# Swap by swap: a minibinder for a bacterial monooxygenase

The target was antibiotic biosynthesis monooxygenase from Verrucomicrobiae bacterium.

Target sequence: MLAIIVHIKAKPDCIEPLLEALADNAKHSNQEPGCHKWEYSRRLDDPTEFAIYEIYDDADAFQAHLDSDHFKRWFAVAPTLWESKESGRYEVL

Starting minibinder: QSPEELMAEALEKVRNAKSVAEVRYFLLEQAGNSKFIDYIADGNDEEEQAFWKEVREIIEELQ

Computed backbone of the complex, before any changes:
Amino acid sequence: MLAIIVHIKAKPDCIEPLLEALADNAKHSNQEPGCHKWEYSRRLDDPTEFAIYEIYDDADAFQAHLDSDHFKRWFAVAPTLWESKESGRYEVL
Amino acid sequence: QSPEELMAEALEKVRNAKSVAEVRYFLLEQAGNSKFIDYIADGNDEEEQAFWKEVREIIEELQ
């Protein structure tokens, strides 16, 4: 399985709209037949930092996520709400 | 079309935005370009970070 781990530093005045965008993406991503898990969390000692943990069956399942309407909405909105974003792809062991 | 050309074309569109709403419109349009998305979504590298850094700077100038 393929894991995606994302770290987002939110603009301080954009936390609420970022939470709305995260909730929308999580709701629809968890309905994808190839998405095993799509979860988001806030850092305990920094309320402006968020993490996303995504698990897909394989690369084709991740491509279906990238082709989805909810990913396109996220891609258009989220960059206007963050100071930075880092992500990586991982093999689930 | 090369990854460098895809990136340059995307940034040129975003640089022409007159508002944050137009930035979102251009990003939504770019989300429909599967070659661009495969390139930028595959990387956690310098090119992806440079792209987001420039987009962030453009947004800051519009606000």

All structures and binding changes described here were computed, with nothing measured at the bench.

## The binder's second helix

Round 1 tried Arg24→Tyr + Leu28→Gly in the starting design, and the pair seemed highly unfavorable to predicted binding. Arg24 had rested against the target's Ala76 and hydrogen-bonded to Thr80, while Leu28 covered Lys72 and Ala76. The variant had no reliable placement on the target. Glycine removes a side chain and tends to loosen helices, but either swap could have been responsible.

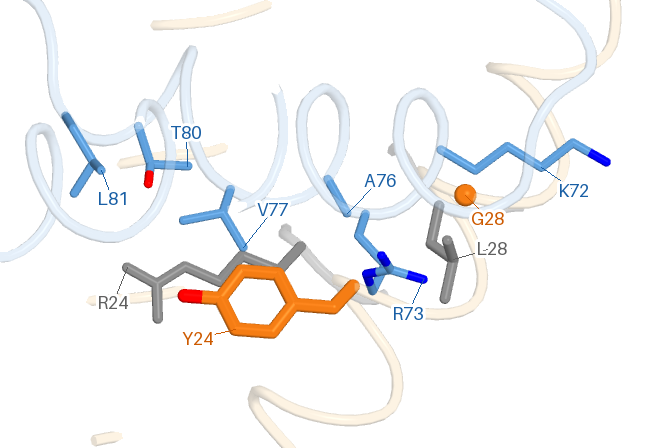
Arg24→Tyr + Leu28→Gly near the target's Lys72, Ala76 and Thr80, with old side chains gray, new ones orange and target residues blue. Here and below, any dashes link polar atoms that lie close in one sampled model; a bond that most other predictions lack is treated as absent in the text.

Round 2 set Val20→Ile + Leu28→Lys + Ala31→Tyr + Ile59→Thr against the starting design, which kept a large predicted advantage. The binder's Val20 and Ile59 had both touched the target's Thr80, and Ala31 sat against Lys72 and Phe75. No convincing complex emerged. Tyrosine may have crowded alanine's spot, or the new lysine may have repelled Lys72.

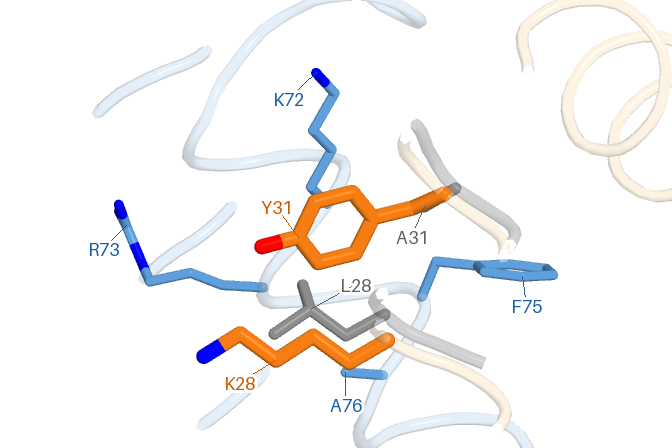
Leu28→Lys + Ala31→Tyr beside the target's Lys72, Arg73, Phe75 and Ala76.

## The third and fourth helices

With Ser34→Lys in round 3, the binder was predicted to hold the target more tightly. Serine, on the third helix, had no consistent partner, whereas the longer, positively charged lysine formed a salt bridge with the target's Asp67. That pairing probably explained the gain, and this became the best design so far.

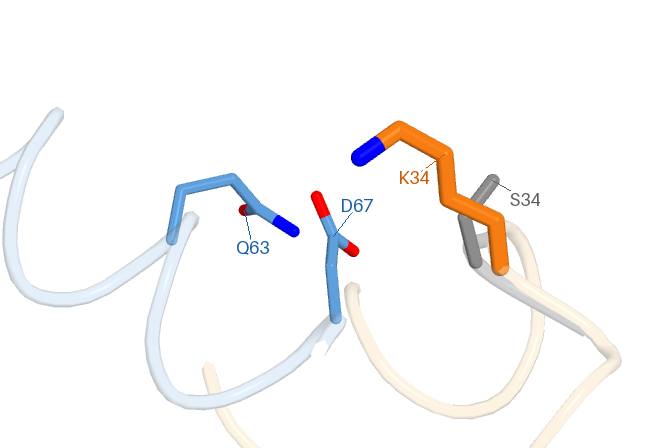
Ser34→Lys with the target's Gln63 and Asp67.

In round 4, Ile37→Ala + Gln49→Asn appeared very damaging to modelled binding, and the pair was dropped. Ile37 had nestled among the target's Leu66, Phe71 and Phe75, and Gln49, on the fourth helix, had hydrogen-bonded to the backbone of Lys85. The variant's position was uncertain, though uncovering that hydrophobic patch was a plausible cause.

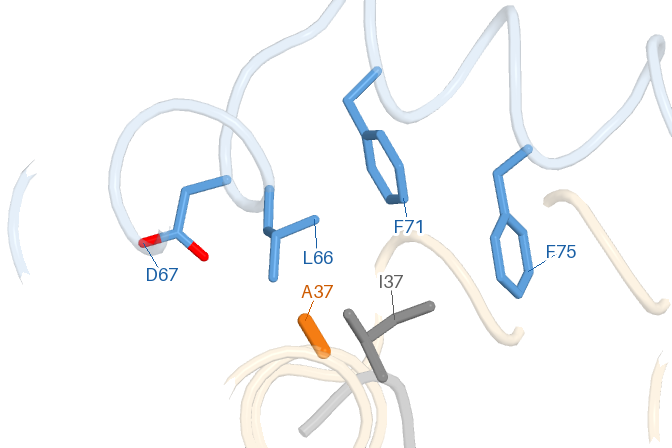
Ile37→Ala facing the target's Leu66, Phe71 and Phe75.

Round 5 compared Lys34→Arg + Gln49→Arg with the best design so far, and the predicted advantage went to the variant. Arg34 preserved the bridge to the target's Asp67, while Arg49 traded the backbone hydrogen bond for packing and a salt bridge with Glu86, on a target strand. The binder's Ala41 also met Phe62. The added charge pair may have helped, though neither swap was tested alone. Both were kept.

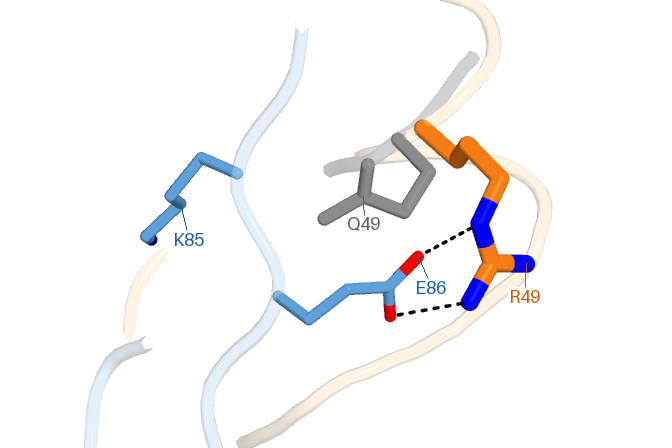
Gln49→Arg beside the target's Lys85 and Glu86.

## Along the target's helical face

Once Arg24→Tyr went in alone in round 6, the binder was expected to bind much more loosely. Tyrosine only grazed the target's Ala76 and Thr80, and arginine's hydrogen bond disappeared. The binder's Val20 also left Thr80, and its Leu27 left Phe75 and Pro79. New contacts from the binder's Ala41 and Arg56 apparently could not compensate, so arginine stayed.

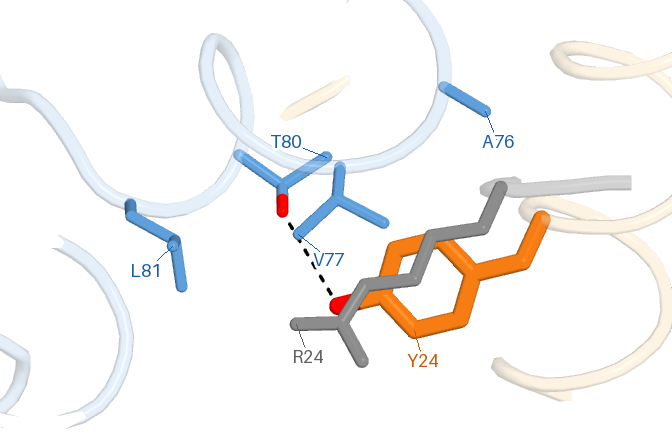
Arg24→Tyr near the target's Ala76 and Thr80.

Round 7's Ala31→Ser + Arg34→Gln looked strongly unfavorable in the prediction and was discarded. With no dependable structure, the reasons remained guesses: neutral glutamine could not keep the salt bridge to the target's Asp67, and serine brought a polar group to a position that had touched the Phe75 ring.

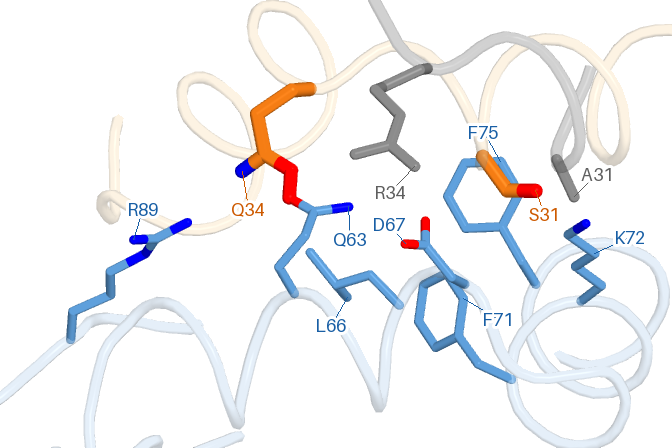
Ala31→Ser + Arg34→Gln with the target's Asp67, Lys72 and Phe75.

Round 8 pitted Arg24→Val + Leu27→Asn + Ala31→Trp + Trp52→Met against the best design so far, which remained far ahead in computed binding. Leu27 and Trp52 had both leaned on the target's Phe75 and Pro79, from the second and fourth helices. The variant could not be placed with confidence. A polar residue at 27 or a bulky ring at 31 might have disrupted this nonpolar contact.

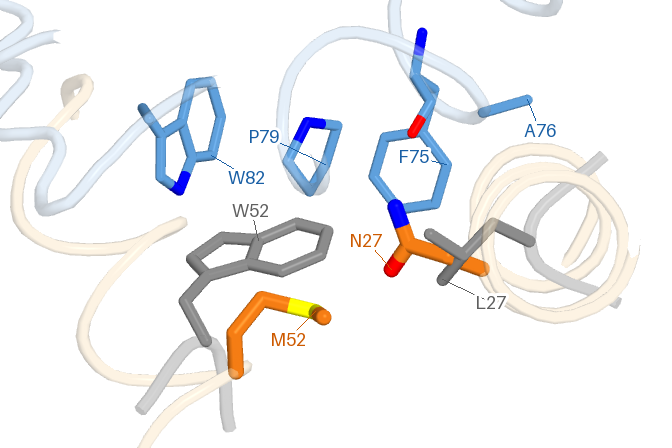
Trp52→Met + Leu27→Asn, with the variant laid onto the earlier design's pose, near the target's Phe75, Pro79 and Trp82.

With Leu27→Ile + Arg49→Gln in round 9, the predicted grip became much weaker, and neither swap was kept. Isoleucine, which branches closer to the backbone, held on to the target's Phe75 but lost Ala76 and Pro79. Glutamine gave up the Glu86 bridge and scarcely reached Lys85. The binder's Val20, Arg24 and Ala31 also lost packing, suggesting that the second helix sat less snugly.

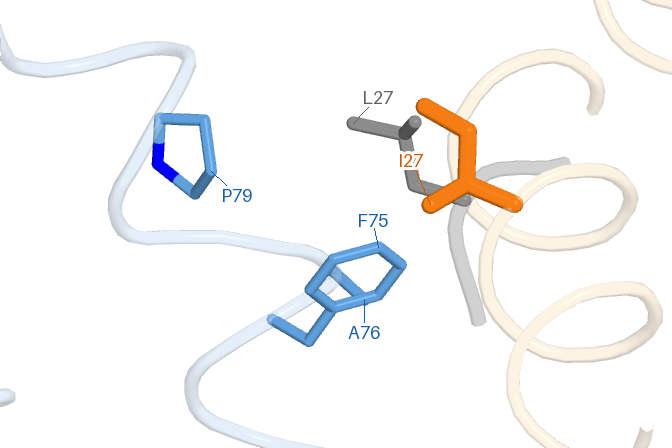
Leu27→Ile beside the target's Phe75, Ala76 and Pro79.

Round 10 introduced Arg34→Asp + Phe36→Met + Asn44→Phe + Ile59→Val, which seemed to hurt modelled binding badly and went no further. No trustworthy arrangement was found. Aspartate may have repelled the target's Asp67, and the swaps at 36 and 59 altered side chains that had touched Phe75 and Thr80. Asn44, in a binder loop, had no regular contact to lose.

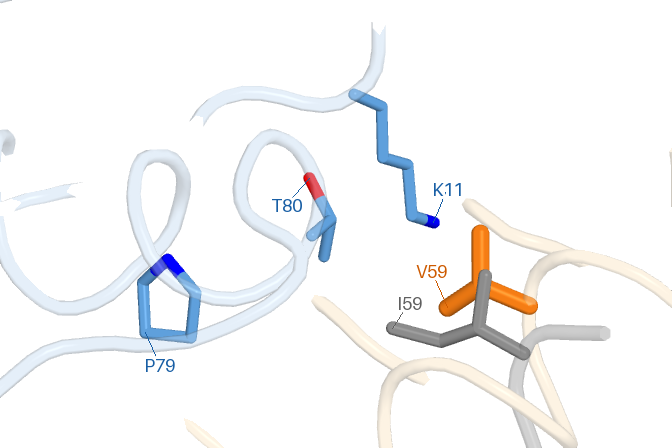
Ile59→Val near the target's Lys11, Pro79 and Thr80.

Round 11 weighed Arg24→Tyr + Leu28→Tyr + Arg49→Asn + Trp52→Met against the best design so far, and the prediction favored the variant. Tyr28 lay along the target's Lys72 and Arg73 and hydrogen-bonded to Asp69, a setting suited to a ring with a polar tip. Asn49 exchanged the Glu86 bridge for contact with Ser84 and a hydrogen bond to the Lys85 backbone, while the binder's Asp45 gained a salt bridge to Lys85.

Met52 retained Phe75 and Pro79 but not Trp82, and Tyr24 rested on Thr80. Since tyrosine at 24 had done poorly alone, its companions presumably offset or removed its cost. All four swaps were carried forward.

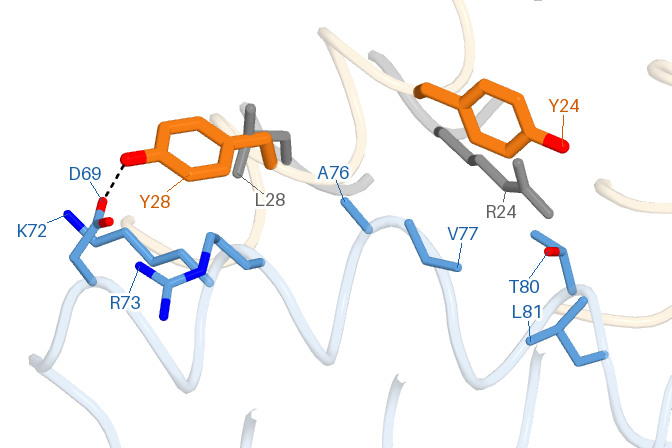
Leu28→Tyr + Arg24→Tyr along the target's Asp69, Lys72, Arg73 and Thr80.

## Around the target's Phe75 and the neighboring strand

After Phe36→Met + Ile59→Val in round 12, the binder was predicted to bind far more loosely, so both were rejected. Methionine still touched the target's Phe75, but the shorter valine fell away from Thr80, and the binder's Glu48 stopped packing against Lys85. Losing either the aromatic ring or isoleucine's reach could have mattered.

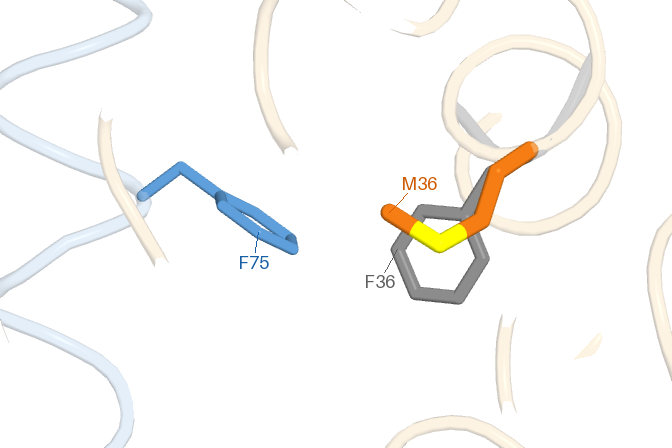
Phe36→Met next to the target's Phe75.

In round 13, Ala41→Ile + Glu48→Phe appeared favorable to computed binding. Ile41, at the end of the third helix, covered the target's Leu66 as well as Phe62, although the backbone hydrogen bond to Arg89 was lost. Phe48, on the fourth helix, gave up a salt bridge to Lys85 but still lay against it and also reached Phe75 and Pro79. Broader hydrophobic contact probably outweighed the polar losses, and both swaps joined the best design so far.

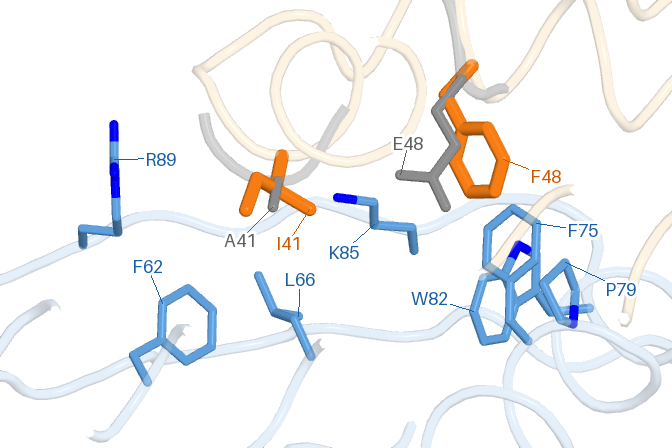
Glu48→Phe + Ala41→Ile among the target's Phe62, Leu66, Phe75, Pro79 and Lys85.

Round 14 tested Ile37→Ala alone against the best design so far, which held its place by a wide predicted margin. Alanine lost touch with the target's Leu66, Phe71 and Phe75 and found nothing in their place. This pointed to isoleucine as a hydrophobic anchor, whose removal might also have been enough to explain round 4.

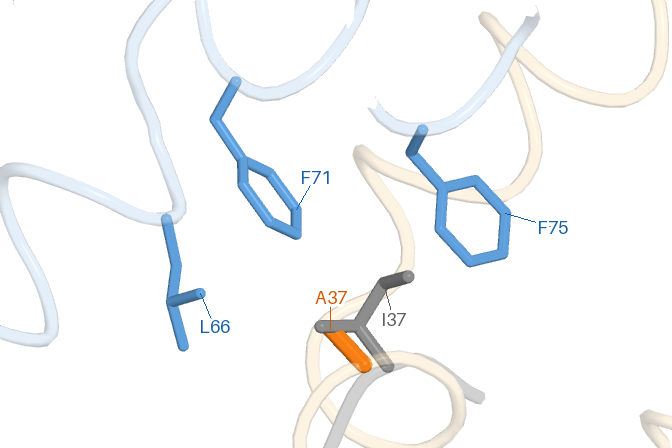
Ile37→Ala with the target's Leu66, Phe71 and Phe75.

With Asp38→Glu + Asp42→Val in round 15, the binder was expected to bind about as before. Either acid at 38 only brushed the target. In the loop after the third helix, valine replaced a salt bridge to the target's Arg89 with packing against Phe62, Ser87, Gly88 and Arg89. The binder's Ile41 shifted from Phe62 to Phe71 and gained backbone hydrogen bonds to the strand. Gains and losses may have cancelled, and the swaps were not adopted.

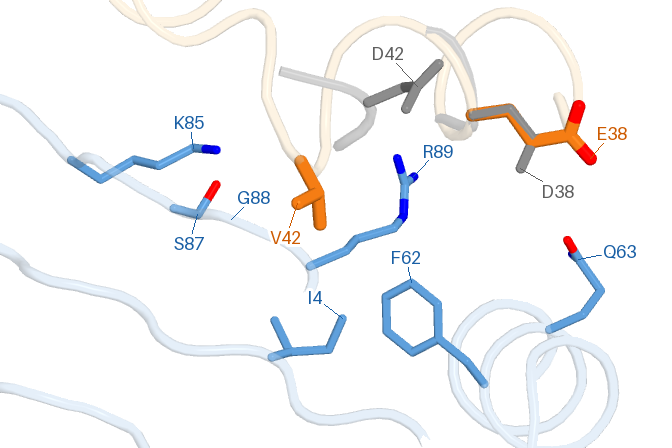
Asp42→Val + Asp38→Glu, with the old binder laid onto the new pose, near the target's Phe62, Gln63, Ser87 and Arg89.

Round 16's Leu27→Tyr + Gly32→Ser + Ile37→Phe + Asn49→Asp looked severely detrimental to predicted binding and was set aside. Leu27 had touched the target's Ala76, Gly32 had skimmed Lys72, and Asn49 had bonded to the strand backbone. Larger rings at 27 and 37 might have overfilled the interface, but the modelled complex was too uncertain to tell.

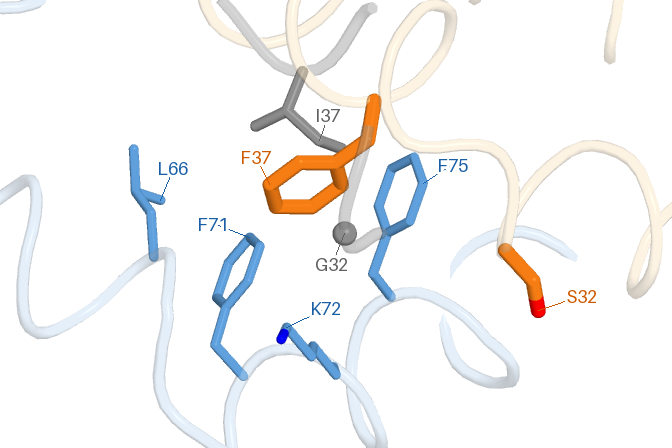
Ile37→Phe + Gly32→Ser near the target's Leu66, Phe71, Lys72 and Phe75.

## The fourth and second helices

Round 17 matched Arg56→Gln against the best design so far, and the prediction was roughly a tie. From the fourth helix, glutamine maintained hydrogen bonds to the backbone of the target's Pro79 and Trp82 and still touched Thr80, but it lost Glu83. Hydrogen bonding may therefore have mattered more here than charge. Arginine was retained.

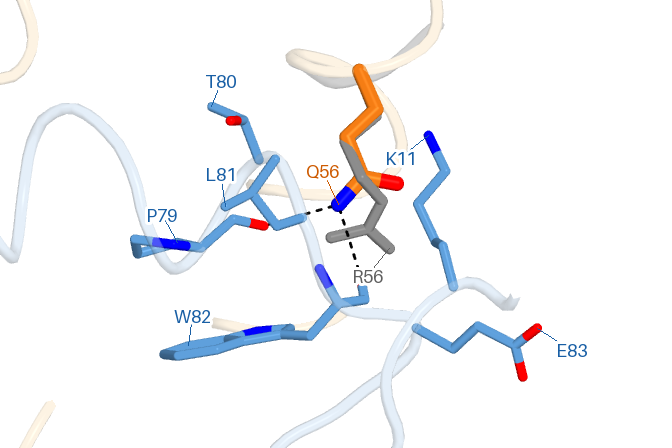
Arg56→Gln beside the target's Pro79, Thr80, Trp82 and Glu83.

Once Ala31→Met + Asn49→Gly went in for round 18, modelled binding was much weaker, and the pair was abandoned. The binder had no well-defined position on the target. Methionine may have been too large beside the target's Lys72 and Phe75, while glycine removed the side chain that had met Ser84 and Lys85.

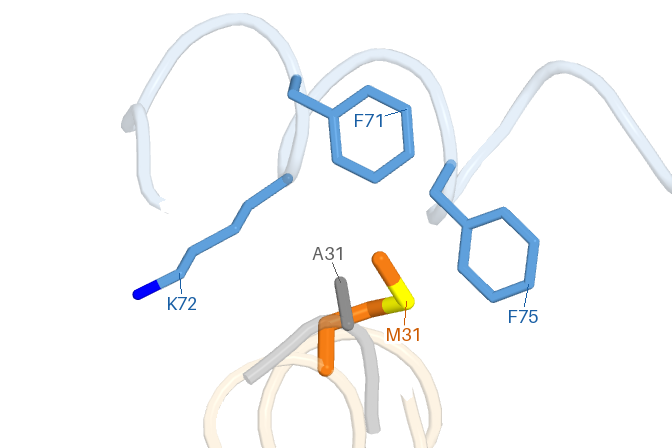
Ala31→Met facing the target's Phe71, Lys72 and Phe75.

In round 19, Tyr24→Arg + Phe48→Thr seemed unfavorable to predicted binding and was not kept. Arginine hydrogen-bonded to the target's Thr80 and the backbone of Ala76, but threonine reached only Lys85, losing Phe75 and Pro79. The binder's Met52 and Arg56 also lost contacts, although others appeared elsewhere. Because arginine had served well earlier, the missing ring was the likelier cause.

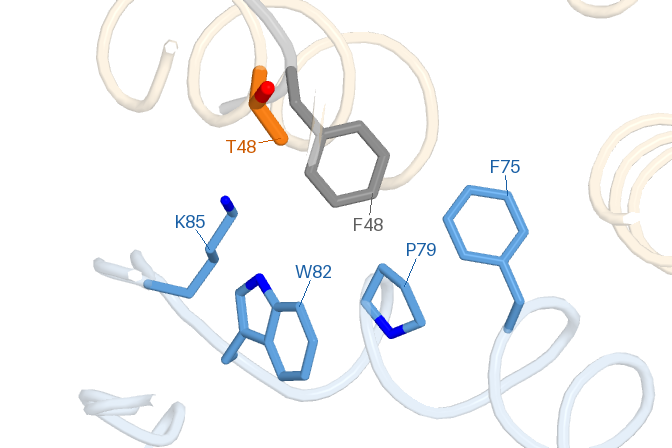
Phe48→Thr with the target's Phe75, Pro79, Trp82 and Lys85.

## The whole interface

The best design overall came from round 13 and was predicted to bind far better than the start. It carried Arg24→Tyr + Leu28→Tyr + Ser34→Arg + Ala41→Ile + Glu48→Phe + Gln49→Asn + Trp52→Met.

Final sequence: QSPEELMAEALEKVRNAKSVAEVYYFLYEQAGNRKFIDYIIDGNDEEFNAFMKEVREIIEELQ

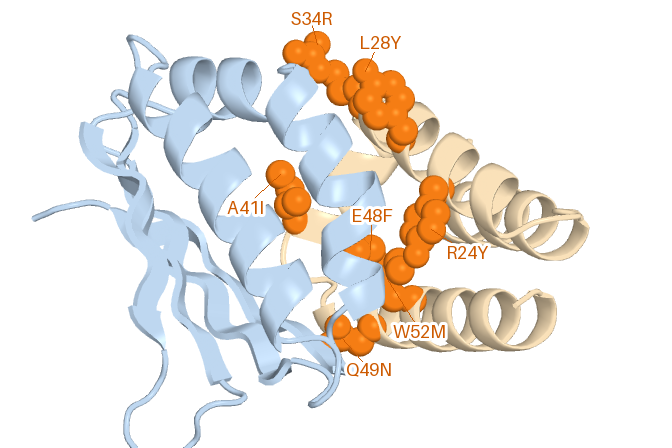
The final complex, with the target pale blue, the binder pale orange and side chains that differ from the start as orange spheres.

The predictions favored a binder that covered the target's Phe62, Leu66, Phe71, Phe75 and Pro79 with well-fitted hydrophobic side chains. The binder's Ile37 had the clearest support, and Ile41 and Phe48 helped as a pair. Leu27, Ala31, Phe36 and Ile59 also looked worth preserving: every variant that changed them fared much worse, though none was changed alone. Position 52 could work with tryptophan or methionine.

Around that core, the predictions favored lysine or arginine at binder position 34, opposite the target's Asp67. Tyr28 reaching Asp69 and Asn49 bonding to the Lys85 backbone belonged to a successful combination, while position 56 accepted arginine or glutamine as a hydrogen-bond donor. Tyrosine at 24 succeeded only alongside other swaps.

The clearest changes to avoid were shrinking Ile37 to alanine and introducing Tyr24 alone. With less certainty, the predictions also argued against enlarging Ala31, removing the positive charge at 34, or putting glycine at helical positions 28 and 49.